The target was the fructose-specific IIABC component of a Bacillota phosphotransferase system, represented here by what may be a single domain. Its binding site was a surface formed by helices, loops and part of a strand. Every structure and binding effect described here was predicted by computation, and none was measured.

Target sequence: MDIINDKLIKLNLKVNTQLEAIEELTKLLYNTNRITSEDVFIKGVLDREKAITTGFGNGIAIPHCKSECVLNPSIAIGKSINPLEWNALDDKPVNFIILLAVPKKDSGTMHLRLLSRLSEKLMDDEFRTALKNANTSNEILVLLNNINILNKH

The starting design, a 93-residue helical minibinder: DEEKLEEKVDQFAFLLDVIVALADDEDDEEVEEIVEELVEVFVKRGNFSPEEEEFLKSLVKRLLKQVRKGKDPGRKKLVKEFPKEFRKFLKKQ

Predicted starting complex, target first:
Amino acid sequence: MDIINDKLIKLNLKVNTQLEAIEELTKLLYNTNRITSEDVFIKGVLDREKAITTGFGNGIAIPHCKSECVLNPSIAIGKSINPLEWNALDDKPVNFIILLAVPKKDSGTMHLRLLSRLSEKLMDDEFRTALKNANTSNEILVLLNNINILNKH
Amino acid sequence: DEEKLEEKVDQFAFLLDVIVALADDEDDEEVEEIVEELVEVFVKRGNFSPEEEEFLKSLVKRLLKQVRKGKDPGRKKLVKEFPKEFRKFLKKQ
């Protein structure tokens, strides 16, 4: 099962808040059978956010949750039309959201490897700019394939 | 210059947020290895002087010790304060 596909990408989110963005992306996960409960997953993401913001800076957030309700490791990506308050460490709003869903069982260090690979590339200005400028789901999928995040065939 | 200084500070803040996210996992030894690898990449890409690298690594070590003490509000404080400490250090250079 692919970690992400075009059904998990929404580049024109019409949301005004962090919660609304998380809800919309969680809906994508639920509708593709990646999670068993929207409410459980959203609560897990918000609980993780309380520990420390996932607004890492440069307009990007990586909200995430390791949960029993996650059936398969999955990524949902959203780009918001409106800038969103995320209590980011650089005190700037977020408009690009990478939501990670990780199973609690059999995941080992999976979220560590996903976060590490994403973080390494997000330090690259060209990669960040390409992500934020992408206008199609395929452009996002190509960029993610270059860092071996996508599932093998 | 001031723009390049703030860029270093912003990227350091990003690194700290990643470290905290990684440290929420229960596998502490693997977390430390992964964090060390990330810090090495970060330092190499940022062209830090030996003194800047040493100071940055000392802040990362302090953060890791706090994270290992569990879900303490103190790690939120350190993630917010350490970029400010790094900024002050850079301004003295």

The target's site included loop residues Ile52 to Phe56 and Leu89, strand residues His64 and Lys66, and a largely helical stretch from Thr109 to Asp125. The binder faced it with helices 1, 2 and 4. Each candidate carried one or more swaps in the binder and was compared with the template, the best design up to that point.

E7K/A21T/R45H/K80H was computed to be about neutral. Binder Lys7 formed a new salt bridge with target Asp125 but lay near the like-charged Arg128, and Thr21 hydrogen-bonded to target His64. His45 traded a salt bridge with target Asp124 for backbone hydrogen bonds there and at Met123, while His80 reached the backbone of Ala51. These polar contacts brought no net gain, and the starting design remained the template.

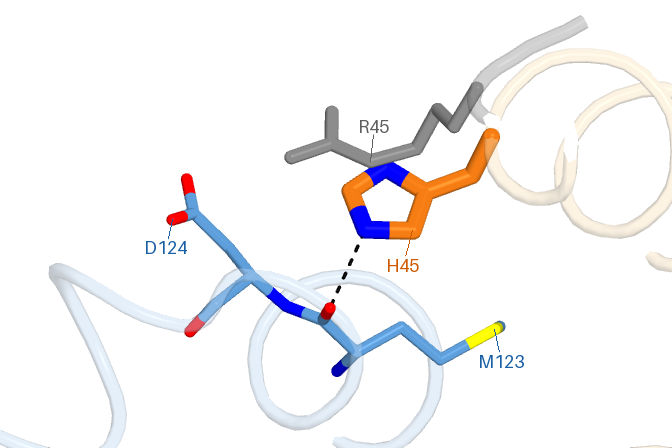
R45H beside target Met123 and Asp124, with the old side chain in gray, the new one in orange and target residues in blue. The close-ups each come from a single predicted structure, whose polar contacts are dashed; the text goes by what most predictions agree on, which may be fewer bonds.

E7M/D25S was computed to be unfavorable. Binder Glu7 had made no stable contact, whereas Asp25, in the loop after helix 1, had paired with target Lys66. Serine removed that charge, but the candidate could not be placed reliably on the target, so the cause remained uncertain.

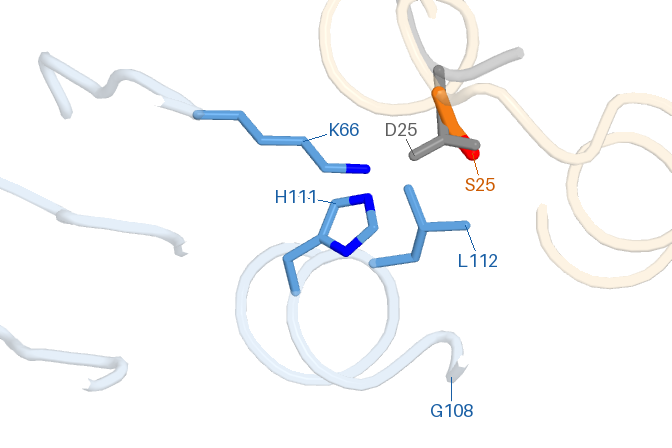
D25S with target Lys66, Gly108, His111 and Leu112.

For A13Q/K76R, the computed effect was negligible. Binder Ala13 had only grazed target Leu89, and Gln13 found no lasting partner. On helix 4, Lys76 had contacted target Lys50 and Ala51, whereas Arg76 merely brushed Ile52.

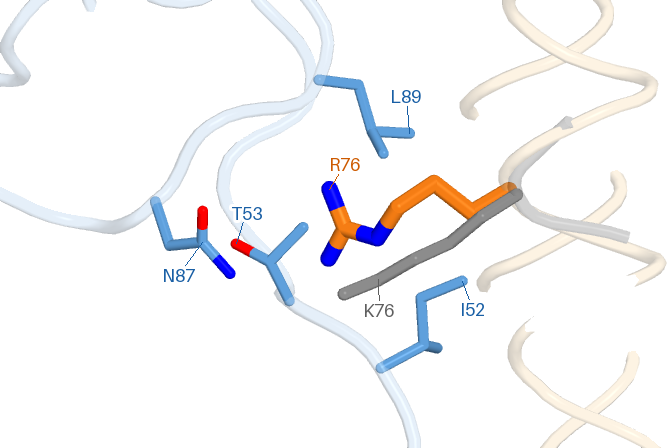
K76R near target Ile52, Thr53, Asn87 and Leu89, with the old binder superimposed on the new pose.

The combination D17E/V18T/A21I/L22K was computed to be unfavorable, and it yielded no dependable pose. On helix 1, binder Asp17 had lain against target Phe56 and Leu89, Val18 against Ser119 and Leu22 against Leu112, with Ala21 making only marginal contact. Adding polarity and charge to this largely nonpolar face may have been costly, but no single swap could be blamed.

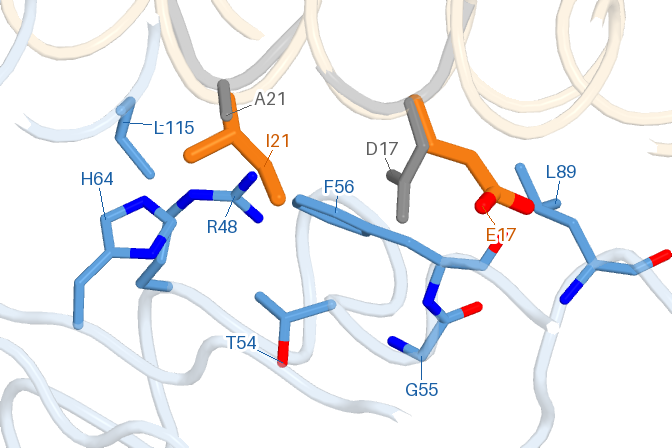
D17E and A21I superimposed on the earlier design's pose, near target Arg48, Phe56, His64, Leu89 and Leu115.

A13Q/D17L was computed to be favorable and became the template. Binder Gln13 again lacked a stable contact, while Leu17 lay against target Phe56 and Leu89, as the aspartate had. Replacing a carboxylate with a hydrocarbon beside these nonpolar residues plausibly avoided the cost of stripping water from a charge, although D17L was not tested alone.

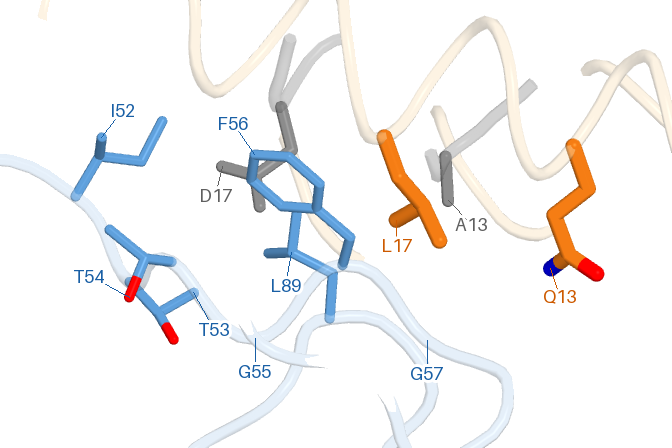
D17L and A13Q with the target's Ile52 to Gly57 loop and Leu89.

K76L made essentially no computed difference. In the template, binder Lys76 had hydrogen-bonded to target Asn87, touched Leu89 and formed a salt bridge with Asp91. Leu76 rested on target Ile52 instead, and binder Arg45 gained a salt bridge with Glu120. The lysine's polar contacts thus appeared dispensable.

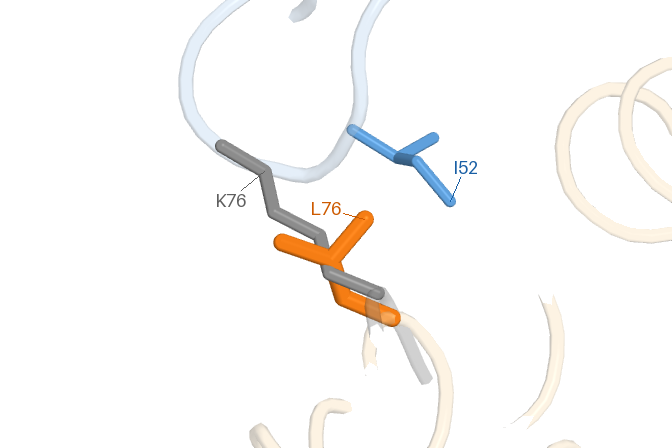
K76L beside target Ile52, with the old binder superimposed on the new pose.

On its own, A21W was computed to be favorable, and it was carried forward. Binder Ala21 had touched only target Phe56. Trp21 packed against Thr54, Phe56, Ile62, His64 and Leu115 and hydrogen-bonded to the backbone of Thr53. The indole probably filled a pocket that alanine had left mostly empty, with its NH suited to the polar edge. Nearby, binder Leu22 gained contact with target Ser116, while Leu17 lost Phe56.

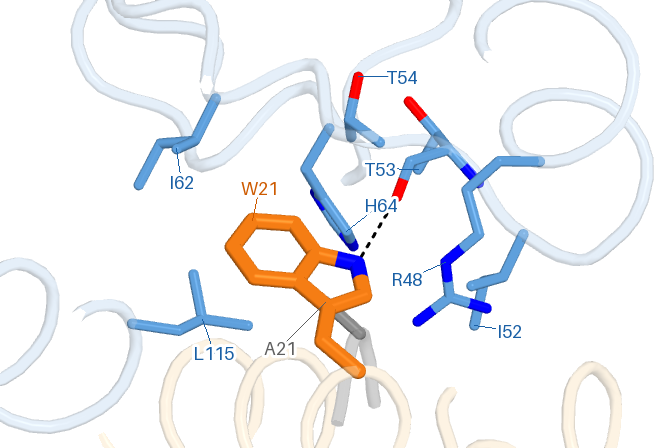
A21W among target Thr53, Thr54, Ile62, His64 and Leu115.

L17F was computed to be unfavorable. Binder Leu17 had contacted target Ile52 and Leu89, and Phe17 extended this to the loop from Thr53 to Phe56. Elsewhere, binder Asp25 gained a salt bridge with target Arg48, and Leu22 lost Ser116. The broader contact did not explain the decline, though a rigid ring may have crowded the loop beside Trp21.

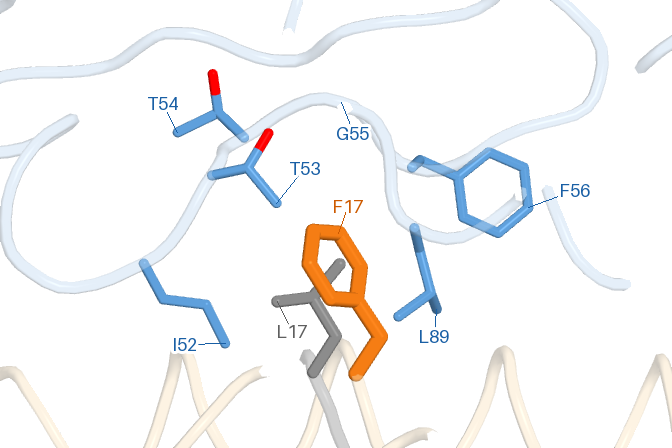
L17F against target Ile52 to Phe56 and Leu89.

The effect of L22Y was computed to be unfavorable. Binder Tyr22 retained leucine's contacts with target Leu112, Leu115 and Ser116 and added hydrogen bonds to the backbone of Leu112 and Ser116. These contacts offered no clear reason for the result. Possibly the bulky, polar ring suited this helical surface less well than an aliphatic side chain.

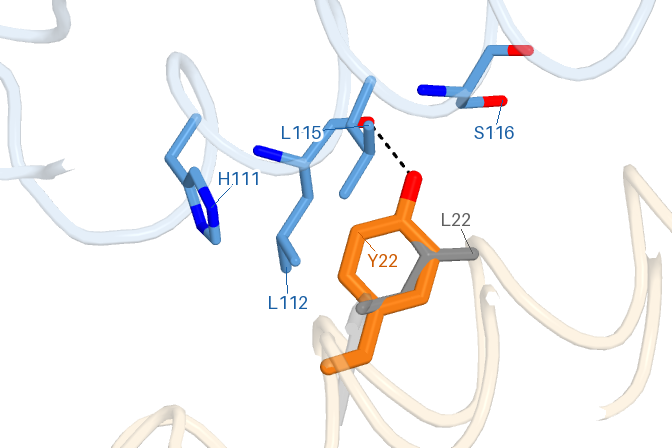
L22Y with target His111, Leu112, Leu115 and Ser116.

W21F, a swap to a smaller ring, was computed to be unfavorable. Binder Phe21 still touched target Thr54, Phe56 and His64, but it no longer reached Ile62 or Leu115 and could not hydrogen-bond to Thr53. Binder Leu15 and Val20 also lost their contacts with target Met123 and Ile52, respectively. Tryptophan's size, its NH or both therefore seemed to matter beyond aromatic character.

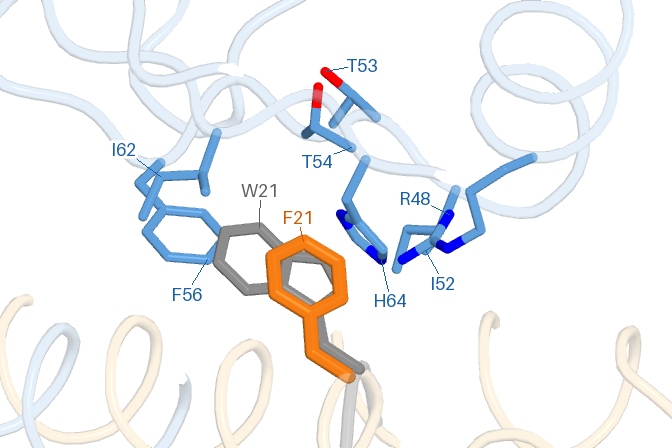
W21F among target Thr53, Thr54, Phe56, Ile62 and His64.

Together, L17E/K76L was computed to be unfavorable. Binder Glu17 stayed against target Ile52 and Leu89, and Leu76 touched Ile52 as the lysine now did. However, binder Trp21 lost its hydrogen bond to Thr53 and its packing with Thr54 and Phe56. Since K76L had been neutral on an earlier template, the likelier cause was the return of a negative charge to the nonpolar surroundings of position 17.

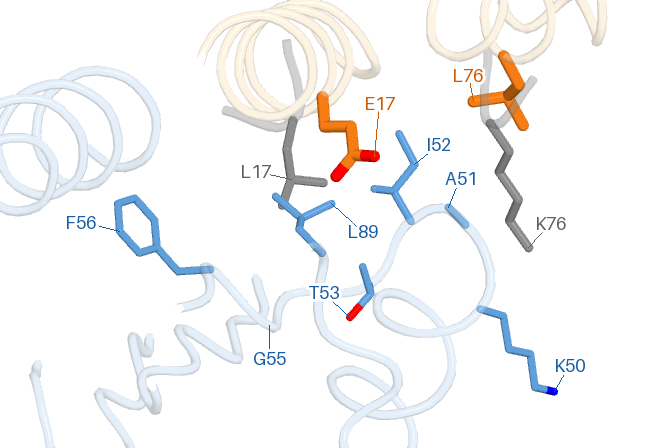
L17E and K76L near target Ile52, Thr53, Phe56 and Leu89.

F14M/K80Y was computed to be strongly favorable and supplied the next template. On helix 1, Phe14 had contacted target Phe56, whereas Met14 bridged Phe56 and Met123. On helix 4, Tyr80 settled against target Leu89, which Lys80 had scarcely reached. Binder Gln11 also gained a hydrogen bond to the Met123 backbone and Asp25 a salt bridge with Lys66, although Leu15 lost Met123. A flexible methionine and a broad ring may each have fitted their nonpolar partners better, but their contributions were not separated.

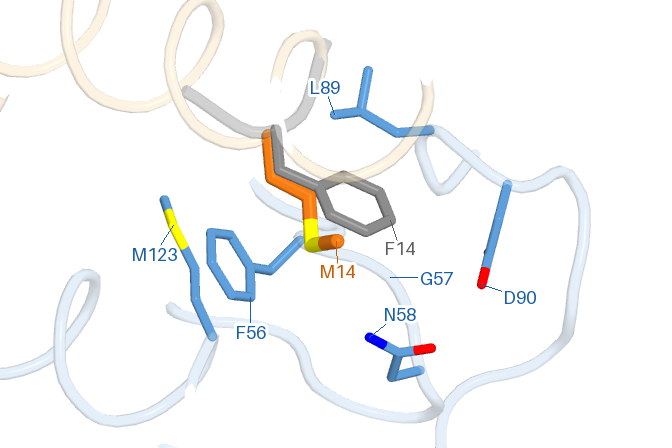
F14M with target Phe56, Asn58, Leu89 and Met123.

With D25E/V41I, the computed outcome was about unchanged. Binder Glu25 kept contact with target Leu112 but lost the aspartate's salt bridge with Lys66 and hydrogen bond to His111. On helix 2, Ile41 lay against target Glu120 just as valine had. The polar contacts of position 25 therefore did not appear essential in this template.

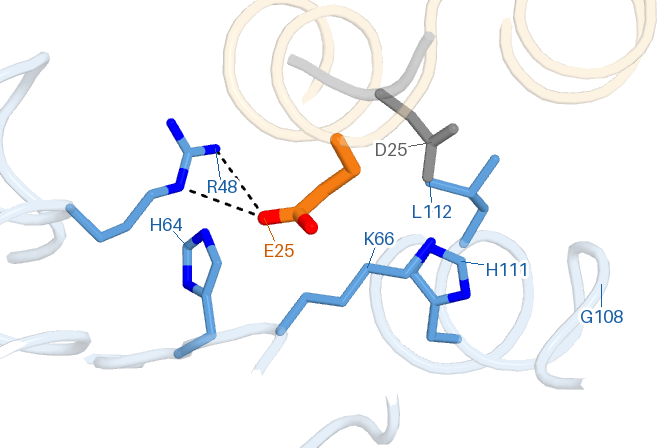
D25E near target Lys66, His111 and Leu112.

L22I/D28V/K44R/K76R was computed to be favorable, and the whole set was retained. Binder Ile22 kept target Leu112 while giving up Leu115 and Ser116, and Val28 joined it on Leu112, where Asp28 had made no stable contact. Arg44, like the lysine before it, had no steady partner. Arg76 packed more fully against target Ile52, despite the like-charged Arg48 nearby. Binder Asp27 gained a salt bridge with target Lys66, and Leu38 lost Glu120. Added nonpolar cover on Leu112 was a plausible benefit, though no swap was isolated.

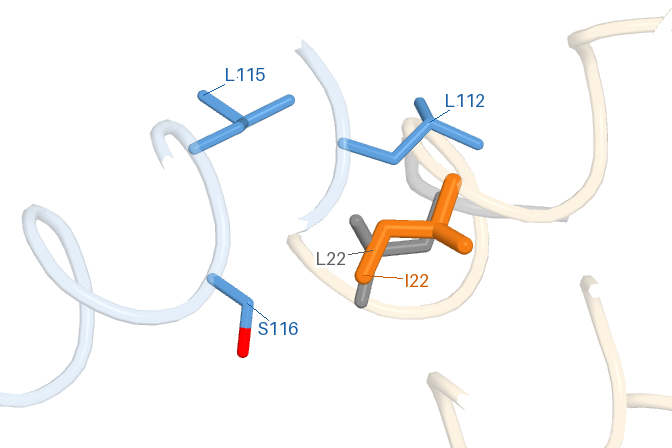
L22I beside target Leu112, Leu115 and Ser116.

The pair Q11L/V18T was computed to be unfavorable. Binder Leu11 packed against target Met123, which Gln11 had only skimmed. Thr18 hydrogen-bonded to target Ser119 but lost valine's contact with Phe56, and the contacts of binder Asp27 with Lys66 and Val28 with Leu112 disappeared. A hydroxyl may have been a poor exchange for nonpolar packing, although Leu11 could also have contributed.

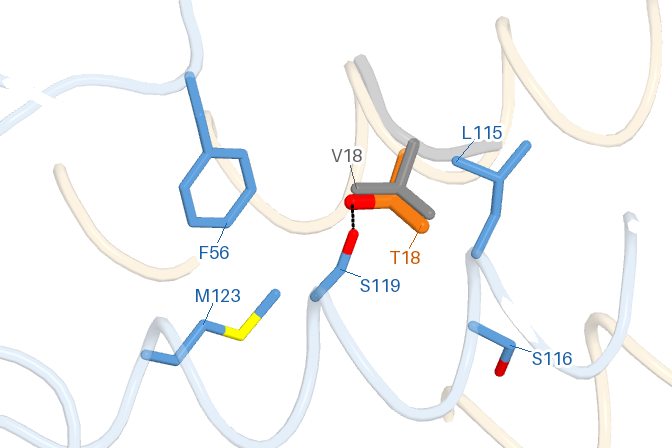
V18T with target Phe56, Leu115, Ser119 and Met123.

V20L/R76Y was computed to be strongly unfavorable. Binder Val20 and Arg76 had both rested on target Ile52, and neither replacement held a stable contact. The binder shifted, with Met14 leaving target Met123 and touching Thr53, and Gln13 leaving Leu89. The bulkier pair may not have fitted around Ile52, but the effects of the two swaps could not be distinguished.

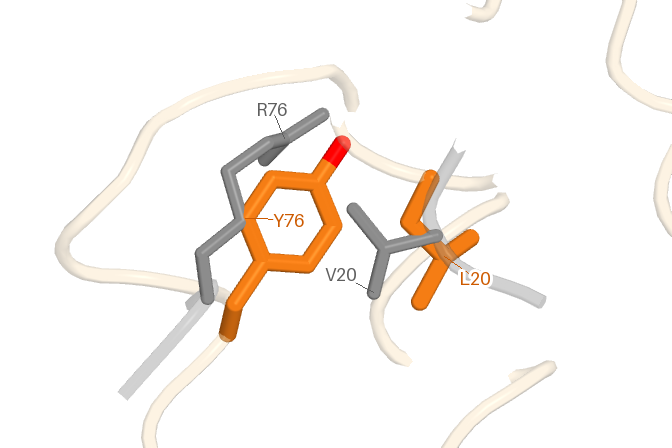
R76Y and V20L, with the old binder superimposed on the new pose and no target residue close enough to be drawn.

Q13Y/I22M/V41I/R76F was computed to be unfavorable. The pose moved, and binder position 22 left target Leu112, the methionine lying instead among His64, Cys65, Lys66, Leu100, Val102 and Leu115. Tyr13 and Phe76 lost their predecessors' contacts with target Leu89 and Ile52, respectively. Ile41 added target Met123, but binder Met14 lost it. The new packing apparently did not make up for the displaced interface.

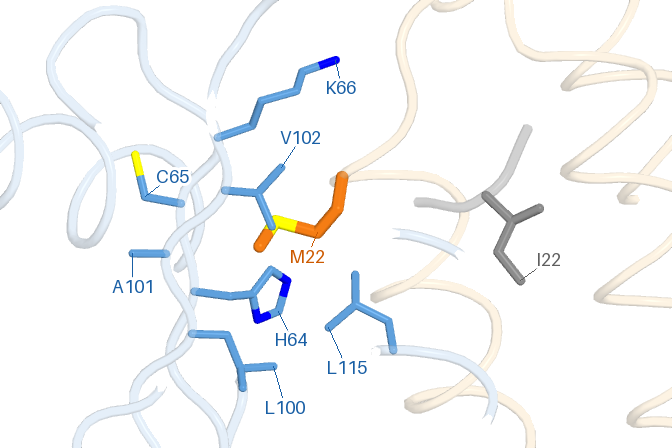
I22M near target His64, Lys66, Leu100, Val102 and Leu115, with the old binder superimposed on the new pose.

The best design overall was the template established by L22I/D28V/K44R/K76R, which also carried A13Q, F14M, D17L, A21W and K80Y. It was computed to be far more favorable than the starting design, with a confidently predicted interface.

Its sequence: DEEKLEEKVDQFQMLLLVIVWIADDEDVEEVEEIVEELVEVFVRRGNFSPEEEEFLKSLVKRLLKQVRKGKDPGRRKLVYEFPKEFRKFLKKQ

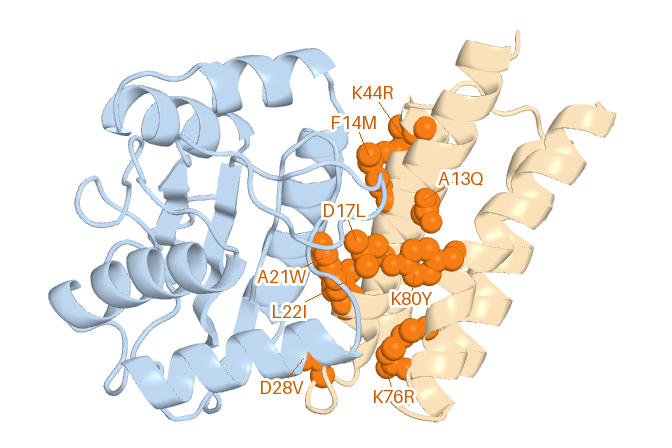
The whole final complex, with the target in pale blue, the binder in pale orange and side chains that differ from the start as orange spheres.

Against this target, the predictions favored a closely fitted, mostly nonpolar face on binder helix 1. The clearest preference was for tryptophan at position 21, filling the pocket between target Thr54, Phe56, Ile62, His64 and Leu115 and hydrogen-bonding to the Thr53 backbone. Position 17 did best with a medium aliphatic side chain, leucine, against target Ile52 and Leu89. Binder Met14, spanning target Phe56 and Met123, and Tyr80, on Leu89, were favored as a pair. The best design also kept small aliphatic residues at positions 18 and 20, on target Phe56 and Ile52, and covered target Leu112 with Ile22, Val28 and Ile34.

Around this core, acidic binder residues at positions 24, 25, 27, 33 and 37 met target Arg48, Lys66 and Arg113, and binder Arg45 met Glu120, although extra hydrogen bonds or salt bridges did not reliably improve a candidate. The predictions argued against a negative charge or phenylalanine at binder position 17, the smaller phenyl ring at 21 and tyrosine at 22. With less certainty, because these swaps came only in combinations, they also disfavored threonine at 18, leucine at 20 and aromatic residues at 76.